# Side-chain swaps in a minibinder against a Piroplasmida small heat shock protein

The target is a small heat shock protein from Piroplasmida, or possibly one domain of it.

Target sequence: MYKTQNKLSGENRRNHSEKPSVIYKPSTTVPQNTLLEIPPPKELENPITFNPTVDTFFDADNNKLVLLMELPGFSSTDINVECGWGELIISGPRNKDELYEKFGNNLDIHIRERKVGYFYRRFKLPNNAIDKSISVGYSNGILDIRIECSQFSEMRRVQIDAKA

Starting binder: GNYRETFDFDSNEDAYEFADLIFYAFGLVPVEEDDEDANYVLVELYDEDGDMNLYTLEIEDGEITIELVEGDEDSFEYFAYVIGWYYDQ

Co-folded model of the target and the binder:
Amino acid sequence: MYKTQNKLSGENRRNHSEKPSVIYKPSTTVPQNTLLEIPPPKELENPITFNPTVDTFFDADNNKLVLLMELPGFSSTDINVECGWGELIISGPRNKDELYEKFGNNLDIHIRERKVGYFYRRFKLPNNAIDKSISVGYSNGILDIRIECSQFSEMRRVQIDAKA
Amino acid sequence: GNYRETFDFDSNEDAYEFADLIFYAFGLVPVEEDDEDANYVLVELYDEDGDMNLYTLEIEDGEITIELVEGDEDSFEYFAYVIGWYYDQ
């Protein structure tokens, strides 16, 4: 009767790579004609409680970035749009006490589904976006933002001497 | 913090898809693949002052683990914050 002593080394040999096979570095290729959503700052004055839906796209026939955001029932004075330093920020409040302020305190609420609180969405502009060209409209509950894009931003910025 | 963060996924395939999103969001591309078999990658990012920060990103058993190798601790906190934000989307 052979009683073989099994090697019960519970030792799990890990696959140790002494060096990685891949290094990821920033690309010298810069995306054009694209809005990339980026996170809000870690510390906001108001916590975000809802996110309005958006469409973003590049209108190639007109060389414009377009953002369409659904904001039904907002006053245009409550919608903040900030554009500069390569960023587009859209934010604003929706007062959760609106019902009581408008109709009084004696309400028998049956359904309450409308989004309230604060929204904040932040986008990185492509390097060929012309920040100063921003146009903002608000109609039929849709915020409509358009930003022109250039076709030659990198070559002109890098090459031209300051005196010319 | 300990400058190490872990993010769980249902599978390694989901973790790889998420890593590709992260590389895209940071504008990162692979530079020089030396061998076929890597268990982690290095990520180089530069802060506002132009200083380099170096991180590992490892995918194992449906987890992505990021860890600061060299650099500024505030830069790691931002890196982890951005990844966490996309993770929660």

All structures and outcomes here are computed predictions, and none has been confirmed by experiment.

## Y81→M

Problem: With the starting binder as the baseline, what does Y81→M in its second helix do?

Solution: Predicted binding is essentially unchanged, and the baseline stays. Y81 lies against target P39 and K42 and hydrogen-bonds to the backbone of P40. Methionine keeps only the P39 contact. Binder W85 also slips off target I38 and P40, while binder Y16 picks up target L8. The tyrosine's hydrogen bond seems dispensable here.

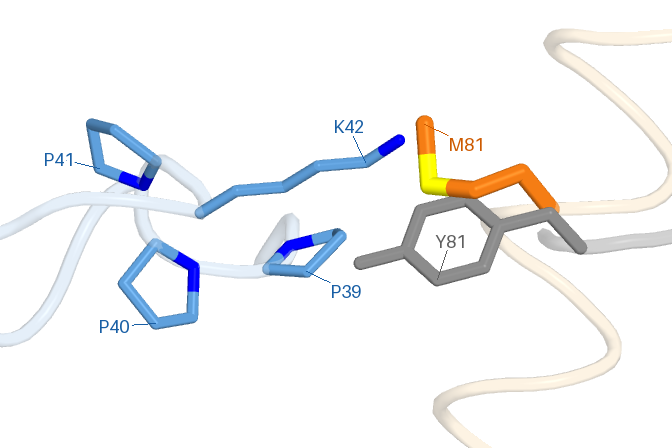
Y81→M beside target P39, P40, P41 and K42, with the old side chain gray, the new one orange and target residues blue. The close-ups each come from a single predicted structure, whose polar contacts are dashed; the description keeps to bonds found in a majority of the models.

## L28→I and Y81→L

Problem: How does the binder fare with L28→I in its second strand and Y81→L?

Solution: Predicted binding is reduced, and the mutant is dropped. In the baseline, L28 rests on target Y24, K25 and P26, and Y81 on the P39–K42 loop. The mutant has no reliable placement on the target, so contacts cannot show which swap is responsible, though both keep a hydrophobic side chain.

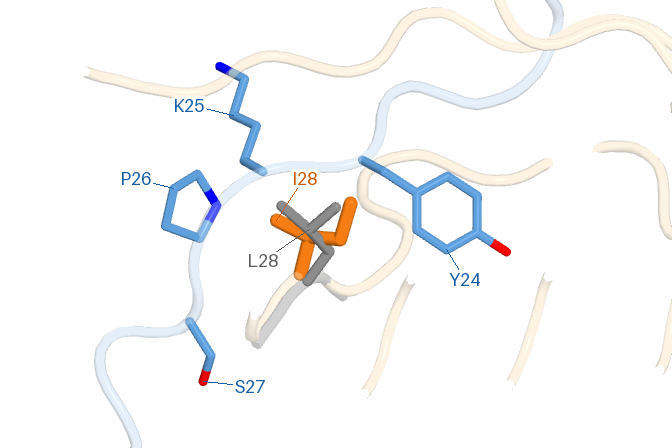
L28→I overlaid on the baseline pose, near target Y24, K25, P26 and S27.

## G27→V, P30→V and W85→V

Problem: What follows from the binder swaps G27→V, P30→V and W85→V?

Solution: The combination is predicted to be severely damaging. Baseline G27, in a loop, makes a backbone hydrogen bond with target S27. P30 sits against target Y24, and W85, in the second helix, covers target E37 through P40. No dependable complex emerges for the mutant. Valine lacks both glycine's backbone freedom and tryptophan's broad face, and either loss could matter.

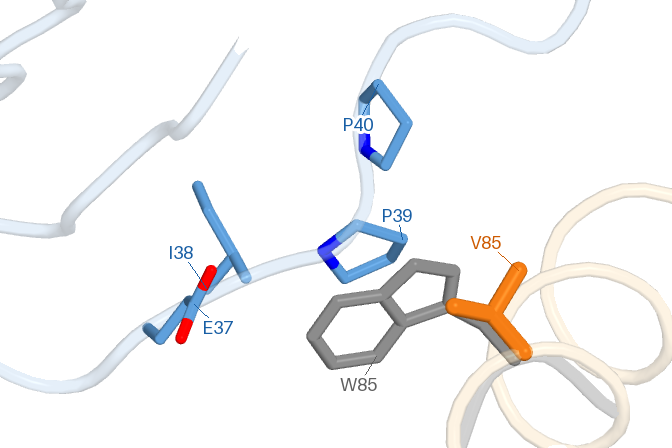
W85→V overlaid on the baseline pose, near target E37, I38, P39 and P40.

## L28→S, V29→K and E32→G

Problem: What happens when the binder's second strand takes L28→S, V29→K and E32→G?

Solution: The swaps are predicted to be tolerated, with no gain to displace the baseline. Position 28 gives up its packing on target Y24–P26, and position 29 its backbone pairing with K25 and contact with S27. Position 32 has no lasting contact before or after.

The binder shifts, and its P30 and V31 also let go of the target strand. New contacts may compensate: binder L21 meets target L36, binder Y24 meets target V30, and binder Y86 meets target I38.

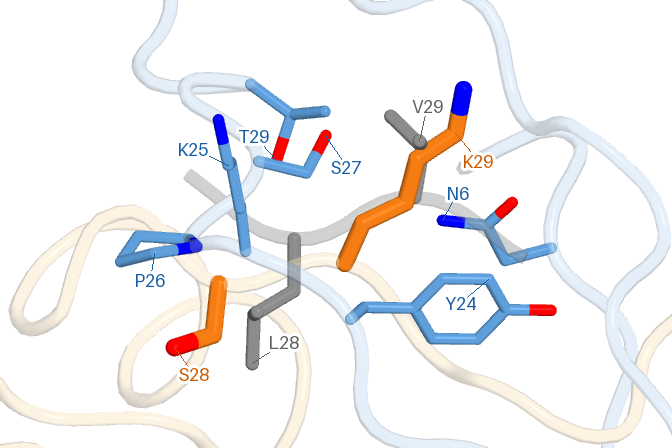
V29→K and L28→S with target N6, Y24, K25, P26, S27 and T29.

## E32→R and V82→I

Problem: What is the effect of E32→R in the binder's second strand with V82→I in its second helix?

Solution: Predicted binding is reduced. In the baseline, E32 makes no persistent target contact and V82 leans on target P39. One swap reverses a charge and the other adds a methylene, but the mutant's position is too uncertain to tell their effects apart.

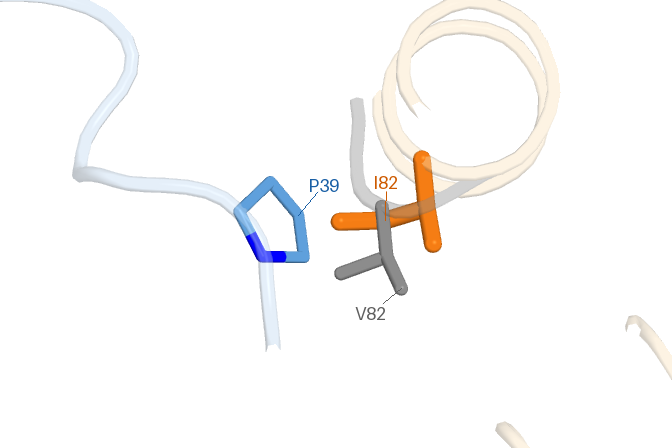
V82→I beside target P39.

## E77→L and W85→R

Problem: How does the binder's second helix respond to E77→L and W85→R?

Solution: Predicted binding is sharply reduced. Baseline E77 only grazes target K42, whereas W85 spreads across E37–P40. The mutant finds no trustworthy pose. A flexible, charged arginine is plausibly a poor substitute for a flat ring on isoleucine and prolines, although E77→L may contribute.

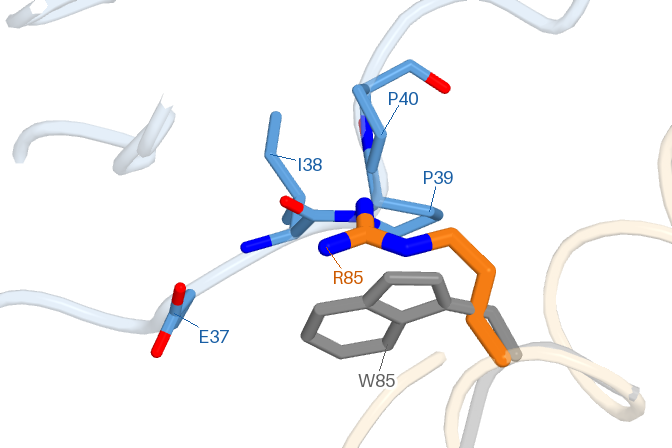
W85→R overlaid on the baseline pose, near target E37, I38, P39 and P40.

## F23→L and E32→Q

Problem: What comes of pairing F23→L, in the binder's first helix, with E32→Q?

Solution: Predicted binding is about unchanged, so the baseline stands. The pose moves, but leucine lies against target Y24 as phenylalanine did, suggesting that this contact does not require an aromatic ring. Q32 brushes target S21 and V22, where E32 had no regular partner.

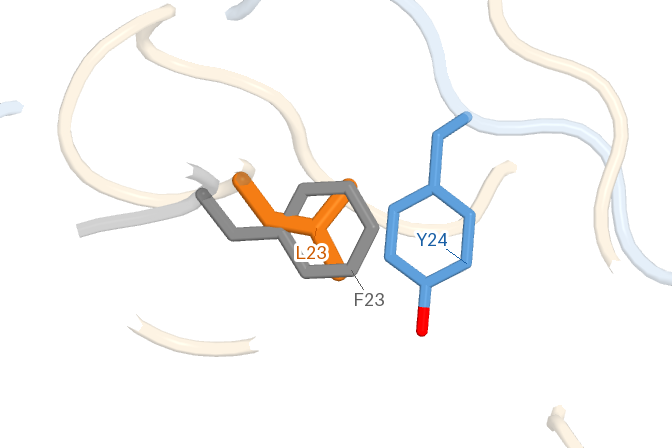
F23→L beside target Y24.

## W85→I and Y86→V

Problem: What do the neighboring binder swaps W85→I and Y86→V do?

Solution: Together they are predicted to be highly damaging. Baseline W85 covers target E37–P40, and Y86 hydrogen-bonds to the backbone of E37. The mutant cannot be placed with confidence. These smaller side chains offer less surface and no hydroxyl, and their branching near the backbone may also suit a helix poorly.

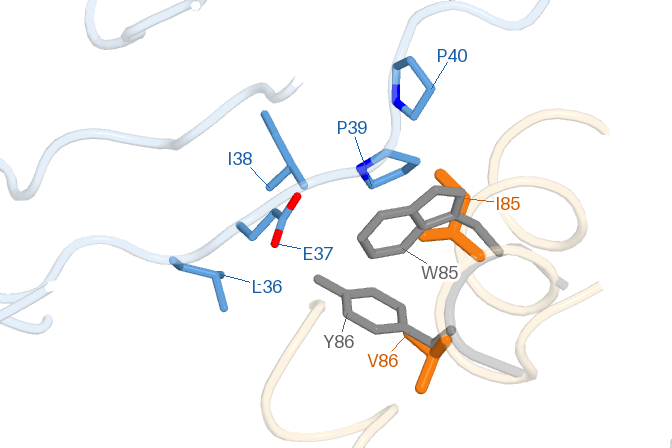
W85→I and Y86→V overlaid on the baseline pose, near target L36, E37, I38, P39 and P40.

## A25→M

Problem: What does A25→M in the binder's first helix do?

Solution: Predicted binding is greatly improved, and this mutant becomes the baseline. Alanine scarcely reaches target L36. Methionine packs against it, and its backbone hydrogen-bonds to target Q32, as the backbone of binder Y24 now does too. Binder V82 gains target I38 and binder E48 gains target W85, while the binder's own W85 loses target P40.

This lone swap earns the credit. Its long, flexible, nonpolar side chain probably fills space beside L36 and settles the helix against the target loop.

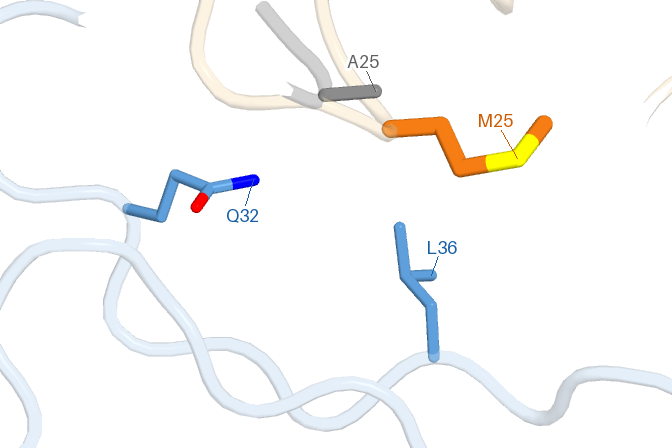
A25→M beside target Q32 and L36.

## Y24→F

Problem: What is the effect of removing a hydroxyl from the binder's first helix with Y24→F?

Solution: The swap is predicted to be strongly damaging, and it is not kept. Binder Y24 hydrogen-bonds to target T34, bonds through its backbone to Q32 and rests on L36. Phenylalanine retains L36 and meets P31, but both bonds disappear as the binder shifts.

Binder E48, V82 and Y86 lose packing on target W85, I38 and E37, respectively, despite gains by binder A38 and W85. The hydroxyl appears to help hold this particular baseline in place.

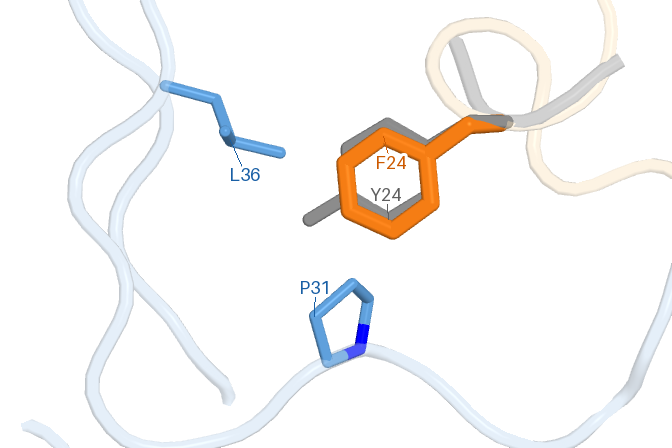
Y24→F with the old binder overlaid on the new pose, near target P31 and L36.

## M25→Y, D34→L and W85→L

Problem: How does the binder fare with M25→Y, the loop swap D34→L, and W85→L?

Solution: Predicted binding is heavily reduced. In the baseline, M25 engages target Q32 and L36, D34 skims S21 and V22, and W85 covers E37–P39. The mutant has no credible bound pose. Every mutant replacing binder W85 has fared badly, which casts suspicion on that swap, though it never occurs alone.

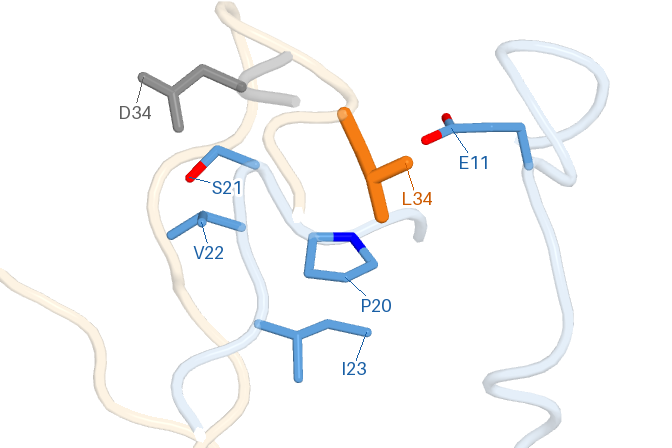
D34→L overlaid on the baseline pose, near target E11, P20, S21, V22 and I23.

## M25→Y, A38→L and E73→V

Problem: What results from the binder swaps M25→Y, A38→L and E73→V?

Solution: Predicted binding is reduced. Y25 reaches target L36, I38 and P39, but in the shifted pose the backbones of binder positions 24 and 25 no longer bond to Q32. Loop residue 38 trades target P20 and S21 for V22, and position 73 stays clear of the target.

Binder W85 and Y86 gain proline contacts, while E48 and V82 lose those that came with methionine. The bulkier side chains may push the binder out of its better seating.

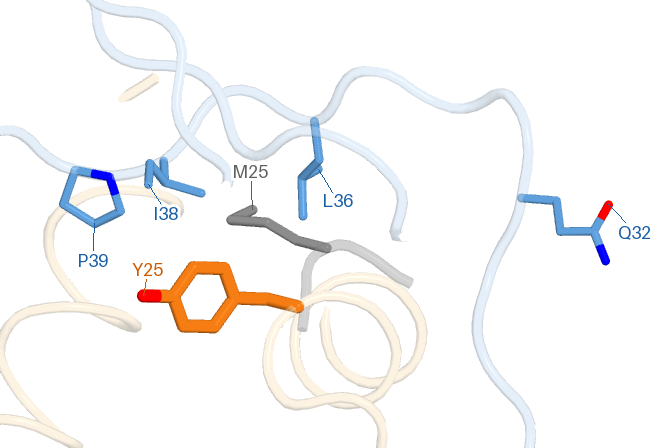
M25→Y beside target Q32, L36, I38 and P39.

## F23→L, A38→K and V82→I

Problem: What happens to the binder with F23→L, A38→K and V82→I?

Solution: The mutant is predicted to be very damaging to binding. The pose changes, although L23 still contacts target Y24. K38 leaves target P20 and S21 and hardly reaches Y24. I82 keeps target P39 but loses I38, and binder Y86 stops packing on target E37. F23→L was tolerated in an earlier setting, so the larger residues at 38 and 82 are likelier, though unproven, causes.

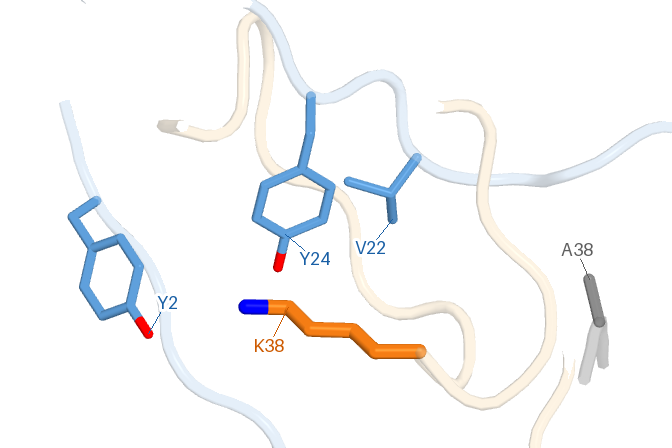
A38→K with the old binder overlaid on the new pose, near target Y2, V22 and Y24.

## D34→L and Y46→P

Problem: What does D34→L do alongside Y46→P in the binder's third strand?

Solution: The pair is predicted to be advantageous and enters the baseline. Where D34 merely brushed the target, L34 packs on P20 and I23 and pairs its backbone with S21. As the pose adjusts, binder E32 pairs with target I23, and binder D35 hydrogen-bonds to target S17 and rests on K19. P46 keeps only a faint version of the tyrosine's contact with target P26.

Leucine suits its nonpolar neighbors and seems to extend the strand pairing, but neither swap is tested alone.

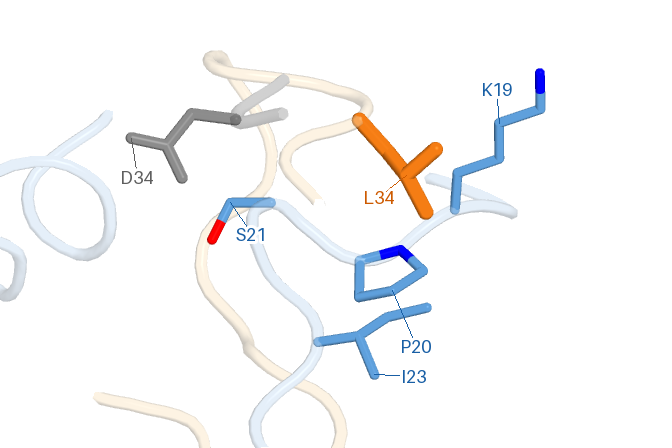
D34→L with the old binder overlaid on the new pose, near target K19, P20, S21 and I23.

## D8→S, Y24→F and L42→Y

Problem: How does the binder respond to D8→S, Y24→F and L42→Y?

Solution: Predicted binding is improved, and all three swaps join the baseline. Position 8, in the first strand, stays away from the target. Y42, in the third strand, preserves leucine's packing on target P20 and I23 and its backbone bonds with V22 and Y24. F24 loses the hydrogen bond to target T34, yet still packs on T34 and L36 and keeps its backbone bond to Q32.

These contacts do not explain the gain. Since Y24→F alone was damaging earlier, its cost seems to depend on the rest of the binder.

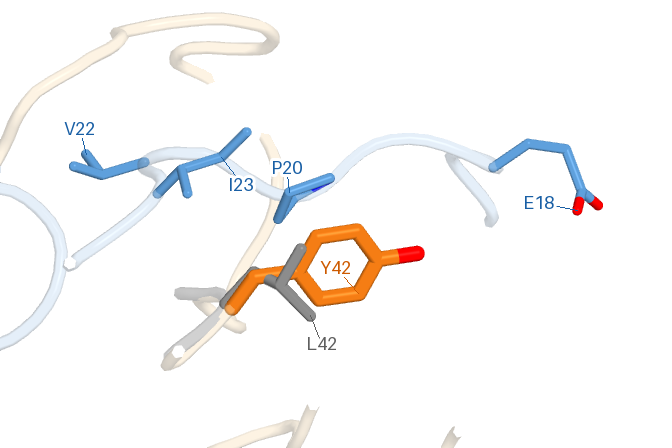
L42→Y beside target E18, P20, V22 and I23.

## F23→Y

Problem: What is the effect of adding a hydroxyl to the binder's first helix with F23→Y?

Solution: Predicted binding is drastically reduced, and the baseline is retained. Tyrosine still touches target Y24, but the binder moves. Its F24 loses target Q32 and T34, and its F26 loses target K124, although its W85 regains P40. Because leucine was tolerated here earlier, the added polarity or length is the probable trouble.

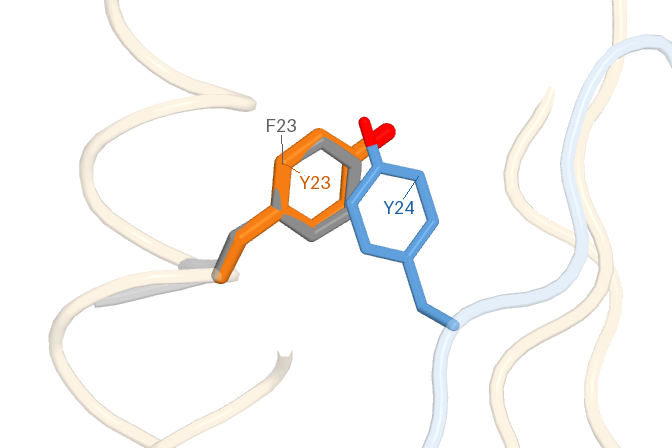
F23→Y with the old binder overlaid on the new pose, near target Y24.

## What the target wants from a binder

The best design carries D8→S, Y24→F, A25→M, D34→L, L42→Y and Y46→P. Its modelled interface is confident, and its predicted binding is greatly improved over the start.

Final binder: GNYRETFSFDSNEDAYEFADLIFFMFGLVPVEELDEDANYVYVELPDEDGDMNLYTLEIEDGEITIELVEGDEDSFEYFAYVIGWYYDQ

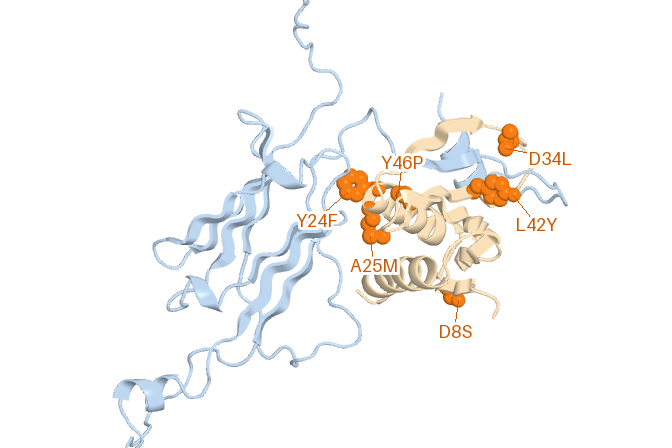
The whole final complex, with the target pale blue, the binder pale orange and side chains that differ from the start as orange spheres.

The predictions favor backbone pairing along target P20–S27, supplied by binder residues in the stretches 27–35 and 40–44. Leucine at 34 and leucine or tyrosine at 42 suit target P20 and I23, while binder E44 forms a salt bridge with target K25.

In the binder's first helix, they favor methionine at 25 against target L36, the clearest single gain, and a nonpolar residue at 23 against target Y24. Position 24 holds an aromatic ring beside target T34 and L36, and phenylalanine serves there in the setting where the backbone bond to Q32 survives. In the second helix, V82, W85 and Y86 cover target E37–P39, with position 81 accepting tyrosine or methionine.

The predictions disfavor tyrosine at binder position 23. On the weaker evidence of combined swaps, they also argue against replacing W85, putting tyrosine at 25, or enlarging A38 or V82.